# Changing a nanobody against an Omnitrophota RNA-binding protein

Our target was an RNA-binding protein from unclassified Candidatus Omnitrophota.

Target sequence: MLDGILRNLGGGKVSQAGILGAVWAKAIGEAGAKHAKPMDIREGVLIVHVDSSSWLHKLTMEKMKILAQIKNELGESQVKDIKLRIGER

Starting nanobody, numbered sequentially along the chain: QLQLVESGGGLVQAGGSLRLSCTASGSAGNMGWFRQGPGKEREFVAVILSLSGGTYYVDSVKGRFTISRDNAKNTLYLQMNSLKSEDTAVYYCAASTGPGRLLSYWGKGTRVTVSS

Computed backbone of the complex, before any changes:
């Protein structure tokens, strides 16, 4: 199974994963959170899986706004970029 | 070294309320509550972020729990209402030393037991 930020809920990074998930959901709205889930963070890049091309397009168009909201909450050193991919949740 | 001391845990009937407190030994940045139920991994409950003052909750507690802080007293609170047996856990306070920093300081926890 692919590793993701939410799959690490039992490890030492679980506390940060929960916070990031909550901030993500607020940034994109509850409806969007059903279609786009943060999976992993690698070297400051948040990997997000999106379940359809229409949601992928929508979030891609809003990416800079979403990233700014996340940085405003968590600080620039925690998340530097978002990578959106079609994938399983 | 930031030190965190939780209090306010106890035994409570389902449907009841408790208020947890966490006193920090100095100024803290981000602060939050986590919990660990029997046989489970520690999970996020709520956080208050120092950059925005924003509050965030895990879905299972939204509308029932309220996080707040009193910066003059270096104290974090968790008001827990409409408690369920699933809320039984050791509750941990966590904090960072500055805004935009990871939560890296932890208290020893306070036990909450919700009886049916």
């Amino acid at each position: 199974m692919l590793d993701g930020i939410l799959r690490n809920l039992g490890g030492g990074k679980v506390s940060q994963a929960g916070i990031l998930g909550a901030v993500w959901a607020k940034a994109i709205g509850e409806a969007g959170a059903k279609h786009a889930k943060p999976m992993d963070i690698r070297e400051g890049v948040l990997i997000v899986h999106v379940d359809s091309s229409s949601w992928l397009h929508k979030l891609t168009m809003e990416k800079m706004k979403i990233l700014a909201q996340i940085k405003n909450e968590l600080g620039e050193s925690q998340v530097k970029d978002i990578k959106l991919r079609i994938g399983e949740r | 070294q930031l030190q965190l001391v939780e209090s306010g845990g106890g035994l409570v009937q389902a449907g009841g309320s408790l208020r947890l407190s966490c006193t920090a030994s100095g100024s803290a940045g981000n602060m939050g509550w986590f919990r660990q139920g029997p046989g489970k991994e520690r999970e996020f409950v709520a956080v208050i972020l120092s950059l925005s003052g924003g509050t965030y909750y895990v879905d299972s507690v939204k509308g029932r729990f309220t996080i707040s802080r009193d910066n003059a007293k270096n104290t974090l609170y968790l008001q827990m209402n409409s408690l369920k047996s699933e809320d039984t856990a050791v509750y941990y306070c966590a904090a960072s030393t500055g805004p935009g920093r990871l939560l890296s300081y932890w208290g020893k926890g306070t036990r909450v037991t919700v009886s049916s």

Every structure and binding outcome here was predicted by computation, and none was measured.

## Mutant 1

We began with Leu49Glu/Gly100Thr, and predicted binding was far worse than for the starting nanobody, our first baseline. Leu49 had rested against the target's Glu73, while the Gly100 backbone had hydrogen-bonded to the target's Gln78. The mutant had no reliable binding pose. A carboxylate beside Glu73 could have been repelled, though we could not separate the two changes.

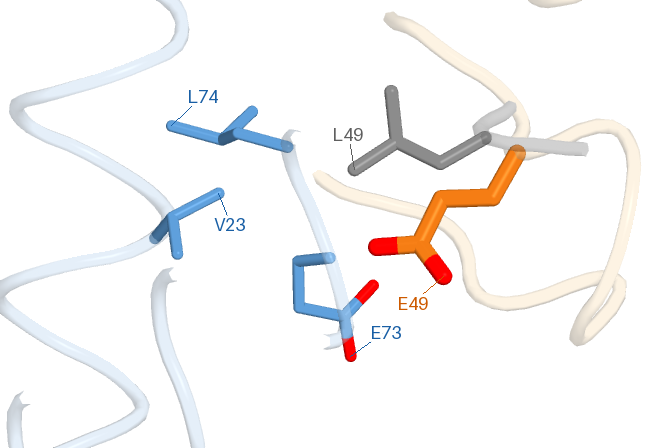
Leu49Glu overlaid on the baseline pose, with the old side chain gray, the new one orange, and target Val23, Glu73 and Leu74 blue. These views use one predicted model apiece and draw its polar contacts as dashes; only those that persist from model to model count as bonds in the text.

## Mutant 2

With Ser52Lys/Gly98Leu, predicted affinity rose. Ser52 had hydrogen-bonded to target Glu73, whereas lysine lay against neighbouring Asn72, perhaps helped by its longer reach. Position 98 made no lasting contact before or after. Elsewhere, binder Leu103 gained packing against target Gln16, and binder Phe34 lost its hold on target Ser15 and Ile19. Both changes entered the baseline.

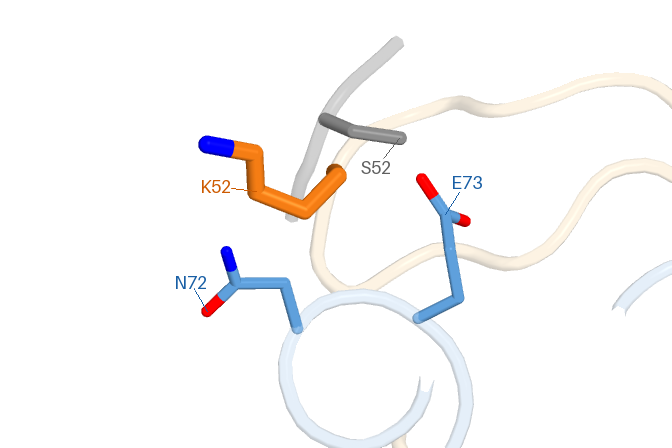
Ser52Lys beside target Asn72 and Glu73.

## Mutant 3

Leu51Val/Gly100Leu, by prediction, made the nanobody a weaker binder than the baseline. Leu51 had only grazed the target from Asn72 to Gly75, and Gly100 had supplied the backbone bond to target Gln78. Replacing a flexible glycine with leucine may have disturbed that loop, but without a trustworthy pose the cause stayed open.

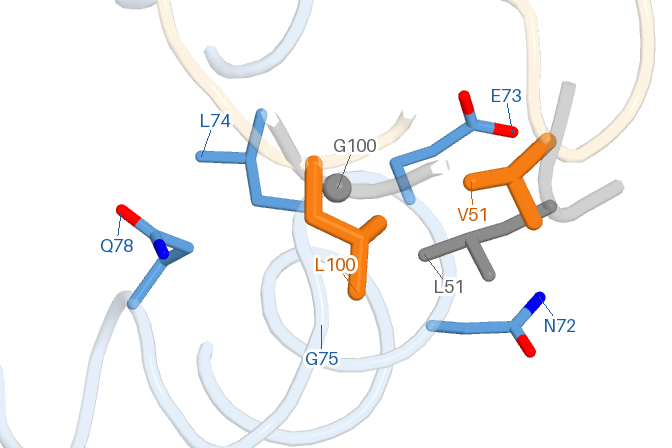
Leu51Val/Gly100Leu near target Asn72 to Gly75 and Gln78.

## Mutant 4

Modelled binding, given Leu49Ile/Thr55Asp, dropped steeply. Leu49 had leaned on target Glu73, and the Thr55 backbone had bonded to target Lys26. You might expect aspartate to suit a nearby lysine, yet no convincing complex emerged. Isoleucine branches closer to the backbone than leucine and may have fitted poorly, although the new charge could equally have been responsible.

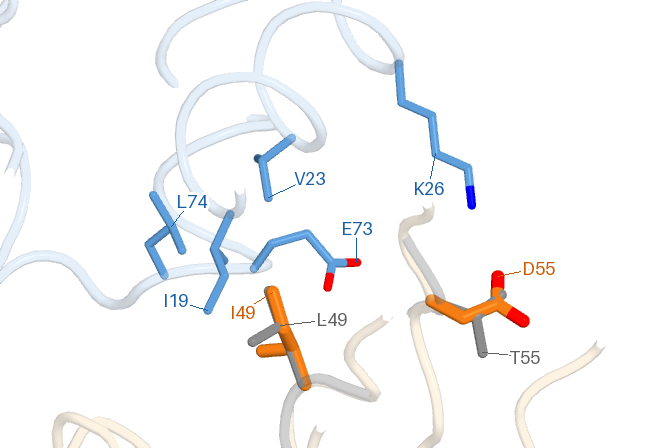
Leu49Ile/Thr55Asp overlaid on the baseline pose, near target Lys26, Glu73 and Leu74.

## Mutant 5

Following Lys52Glu/Leu103Thr, predicted binding was greatly reduced, and the nanobody could not be placed with confidence. Lys52 had touched target Asn72. Leu103 had packed against target Gln16 and Ile19, with a backbone bond to Gln16. One change put a negative charge near target Glu73 and the other shrank a hydrophobic side chain, so either could have hurt.

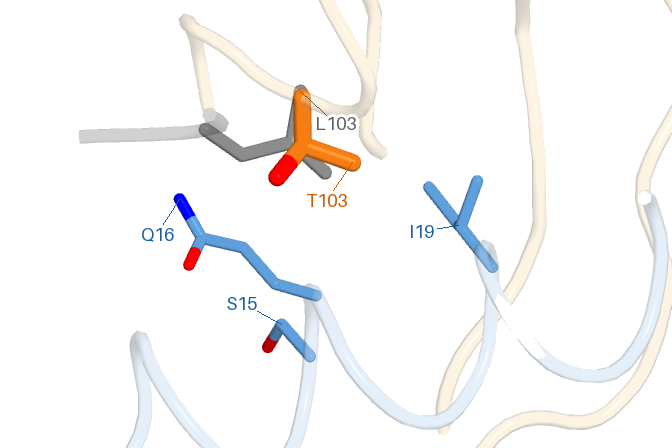
Leu103Thr beside target Ser15, Gln16 and Ile19.

## Mutant 6

For Leu51Gly/Tyr56Lys against the baseline, the prediction was far worse. Leu51 had made only glancing contact, but Tyr56 had lain across target Ala22, Val23, Lys26 and Glu73 and hydrogen-bonded to Glu73. No dependable pose remained. Lysine cannot reproduce a broad aromatic face, which made it a likely culprit, though glycine may also have loosened the loop.

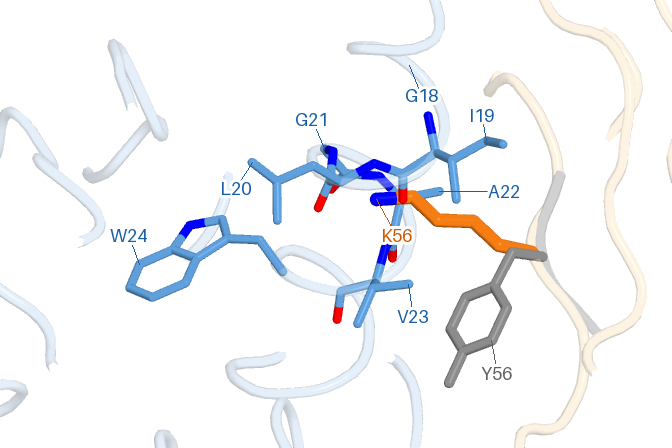
Tyr56Lys overlaid on the baseline pose, along target Gly18 to Trp24.

## Mutant 7

With Thr55Pro/Tyr56Asp, computed affinity fell sharply, again leaving the pose uncertain. Proline restricts the backbone and might have disrupted the bond from Thr55 to target Lys26. Aspartate removed the tyrosine ring and put an acid where a hydroxyl had bonded to target Glu73. The baseline still carried only Ser52Lys/Gly98Leu.

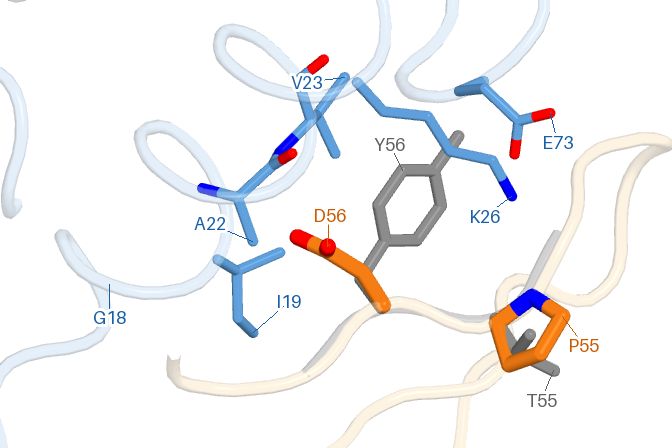
Thr55Pro/Tyr56Asp overlaid on the baseline pose, near target Ala22, Val23, Lys26 and Glu73.

## Mutant 8

Gly54Ser/Gly100Asp made the nanobody a stronger predicted binder. Gly54 had merely brushed target Glu73, whereas serine hydrogen-bonded to it. Asp100 kept the backbone bond to target Gln78 and added one to Ser77, so any contribution may have come from loop shape more than charge.

The pose shifted, bringing binder Leu49 onto target Leu74 and binder Phe34 back onto target Ser15, while packing on target Val14 and Gln16 was lost. Both changes were carried forward.

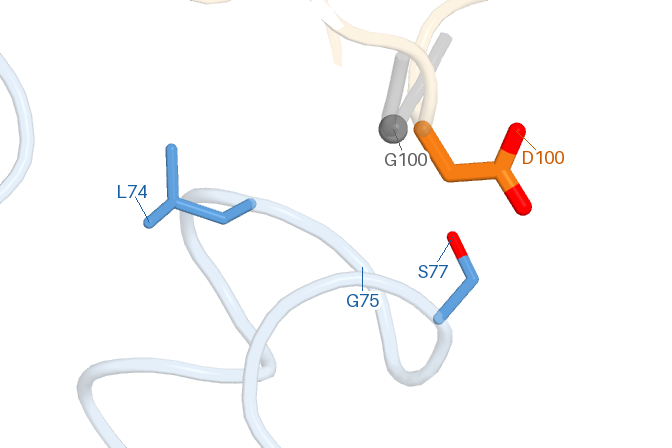
Gly100Asp near target Leu74, Gly75 and Ser77.

## Mutant 9

Expected binding, given Arg101Lys/Leu103Ala, dropped far below the new baseline. Lysine skimmed target Gln78 much as arginine had, but alanine lost the leucine's contact with target Ile19. Binder Asp100 also lost its bond to target Ser77, and binder Leu102 came away from Gln78. Leu103 may therefore have been anchoring the surrounding loop.

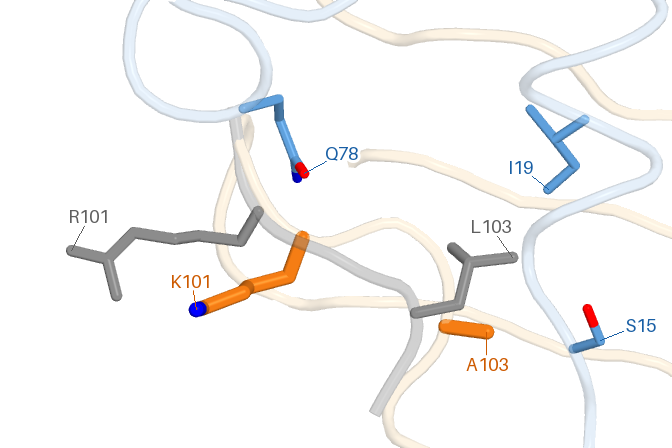
Arg101Lys/Leu103Ala with target Ser15, Ile19 and Gln78.

## Mutant 10

Following Thr97Ile/Leu102Pro, predicted binding was enhanced. Position 97 had no persistent contact in either form, and proline packed against target Gln78 as leucine had. The gains appeared elsewhere: binder Arg101 made a backbone bond to Gln78, and binder Trp106 settled against target Ser15. Proline may have stiffened the loop in a useful shape, though Ile97 could also have helped indirectly. Both joined the baseline.

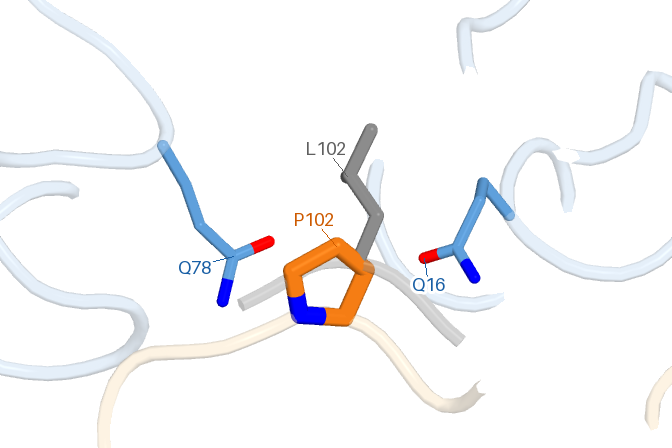
Leu102Pro with target Gln16 and Gln78.

## Mutant 11

Arg101Thr/Leu103Asn, set against that baseline, was predicted to bind far worse. Arg101 had hydrogen-bonded to target Ser77 and Gln78, but threonine scarcely reached Gln78. Asn103 left target Ile19 and only grazed target Arg7 as the nanobody shifted. Asparagine is close to leucine in size but polar, which suggested that bulk alone was not enough there.

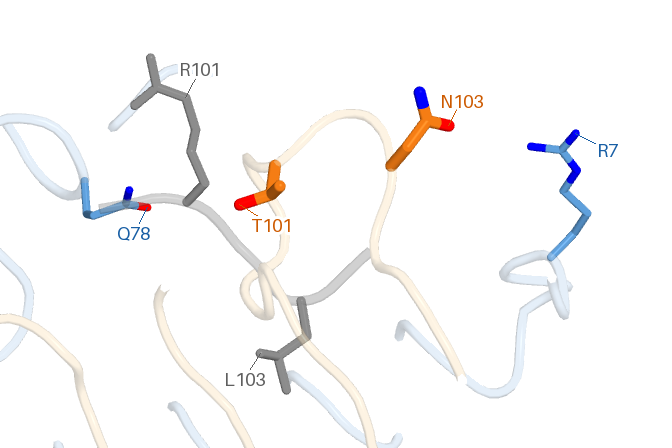
Arg101Thr/Leu103Asn near target Arg7 and Gln78, with the baseline overlaid on the new pose.

## Mutant 12

With Asp100Leu/Leu103Lys, modelled affinity fell a long way. In an altered pose, position 100 exchanged its backbone bonds to target Ser77 and Gln78 for packing against target Leu20, Ile41, Leu74 and Gln78. Lys103 lost target Ile19 and just brushed Gln16. The new hydrophobic contacts apparently could not make up for what had gone.

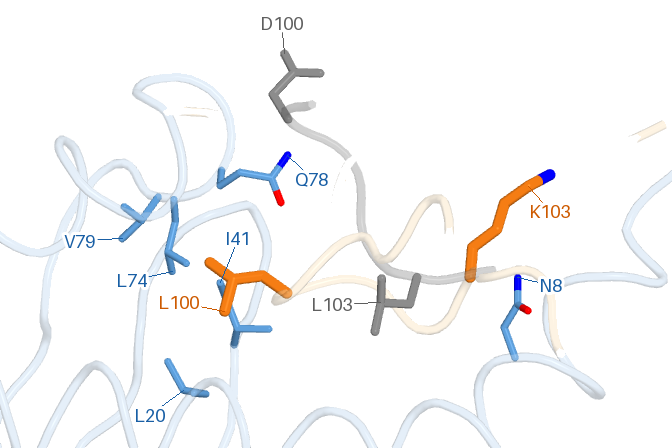
Asp100Leu/Leu103Lys near target Leu20, Ile41, Leu74 and Gln78, with the baseline overlaid on the new pose.

## Mutant 13

Pro102Leu/Leu103Val left the nanobody a weaker predicted binder. The restored Leu102 packed against target Gln16 instead of Gln78, and binder Arg101 lost its backbone bond to Gln78. Val103 made a backbone bond to Gln16 but no longer pressed on target Ile19. Valine may have been too short, although undoing the proline could also have explained the loss.

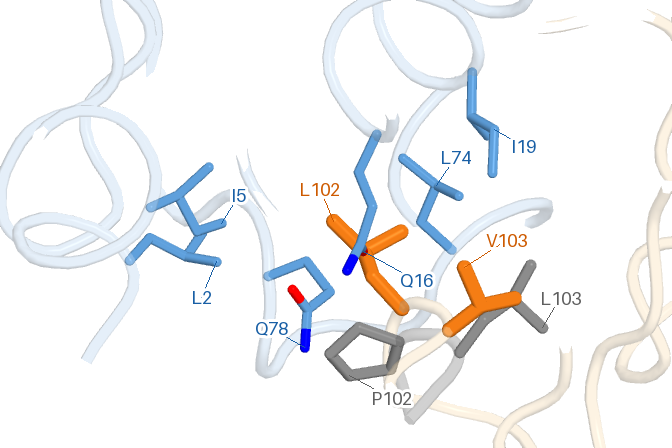
Pro102Leu/Leu103Val with target Gln16, Ile19, Leu74 and Gln78.

## Mutant 14

Computed binding, given Asp100Leu/Arg101Thr, stayed about level. Both positions gave up their hydrogen bonds to target Ser77 and Gln78, and Leu100 hardly touched Gln78. The pose shifted, however, and Thr101 made backbone bonds to target Ser15 and Gln16 while packing against Gln16, Ile19 and Leu74. That alternative grip seemed to compensate, and the baseline stood.

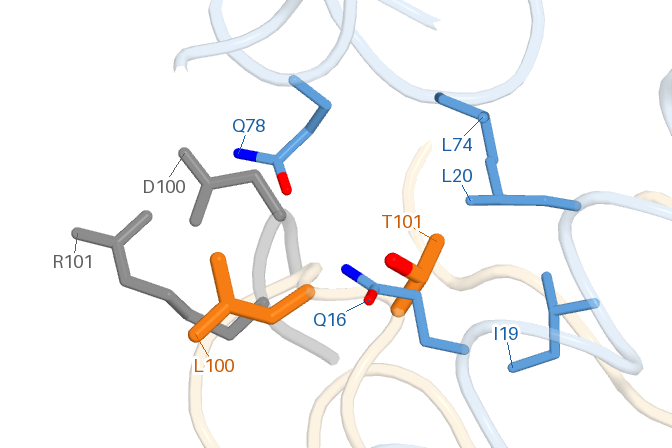
Asp100Leu/Arg101Thr near target Gln16, Ile19, Leu74 and Gln78, with the baseline overlaid on the new pose.

## Mutant 15

Following Arg101Asn/Leu103Thr, predicted binding was severely reduced. Asn101 traded the bonds to target Ser77 and Gln78 for a faint touch on Gln16, and Thr103 found no stable partner. As the nanobody moved, its Phe34, Phe44 and Val47 also came off target Ile19. Losing Leu103 may have helped unravel that whole hydrophobic cluster.

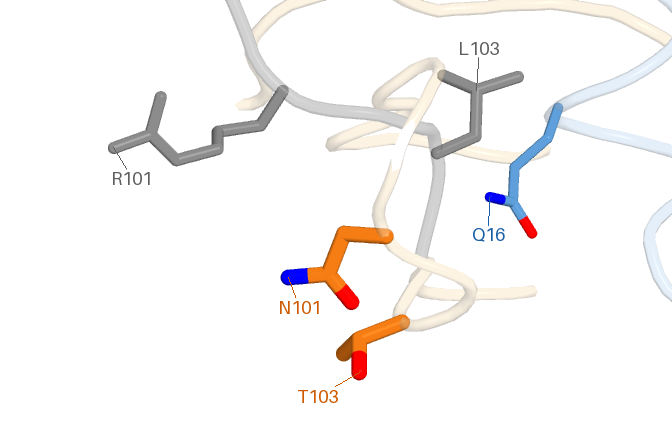
Arg101Asn/Leu103Thr near target Gln16, with the baseline overlaid on the new pose.

## Mutant 16

For Leu51Asp/Lys52Asn versus the baseline, the computed verdict was far worse, with no credible pose. By now Leu51 had come to rest on target Leu74, alongside Lys52 on target Asn72. Aspartate would be a poor partner for leucine, and together the changes made this loop more negative near target Glu73. Either effect could have mattered.

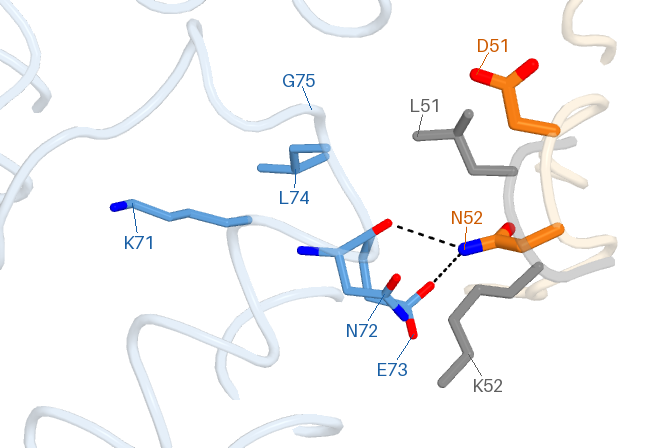
Leu51Asp/Lys52Asn along target Lys71 to Gly75.

## What the target wanted

The best design was mutant 10, which carried Ser52Lys/Gly54Ser/Thr97Ile/Gly98Leu/Gly100Asp/Leu102Pro. It was predicted to bind far better than the start, with moderate confidence in its interface.

Final sequence: QLQLVESGGGLVQAGGSLRLSCTASGSAGNMGWFRQGPGKEREFVAVILSLKGSTYYVDSVKGRFTISRDNAKNTLYLQMNSLKSEDTAVYYCAASILPDRPLSYWGKGTRVTVSS

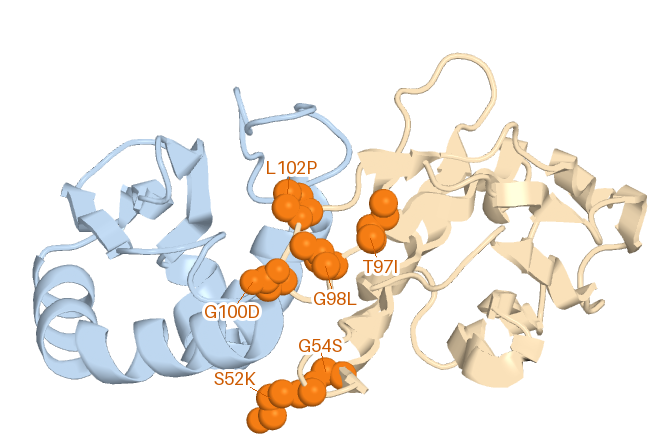
The final complex, with the target pale blue, the nanobody pale orange and the changed side chains as orange spheres.

Because the changes came in pairs, preferences at single positions remained inferences. The predictions favored a hydrophobic cluster around target Ile19, built from binder Phe34, Phe44, Val47 and Leu103, with Trp106 nearby on target Ser15. Of these, only Leu103 was varied, and every mutant that made it smaller, polar or charged fared worse.

Around target Asn72 to Leu74, they favored leucines at binder positions 49 and 51, lysine at 52 and a small hydrogen-bonding serine at 54. The nanobody's aromatic Tyr56 bridged from there to the target helix bearing Ala22, Val23 and Lys26.

At target Ser77 and Gln78, they favored hydrogen bonds from binder Asp100 and Arg101, largely involving backbone, beside a rigid Pro102, although another arrangement of 100 and 101 did about as well. The changes to avoid, on these predictions, were adding acids at binder positions 49, 51, 52, 55 or 56, removing the Tyr56 ring, and giving up Leu103.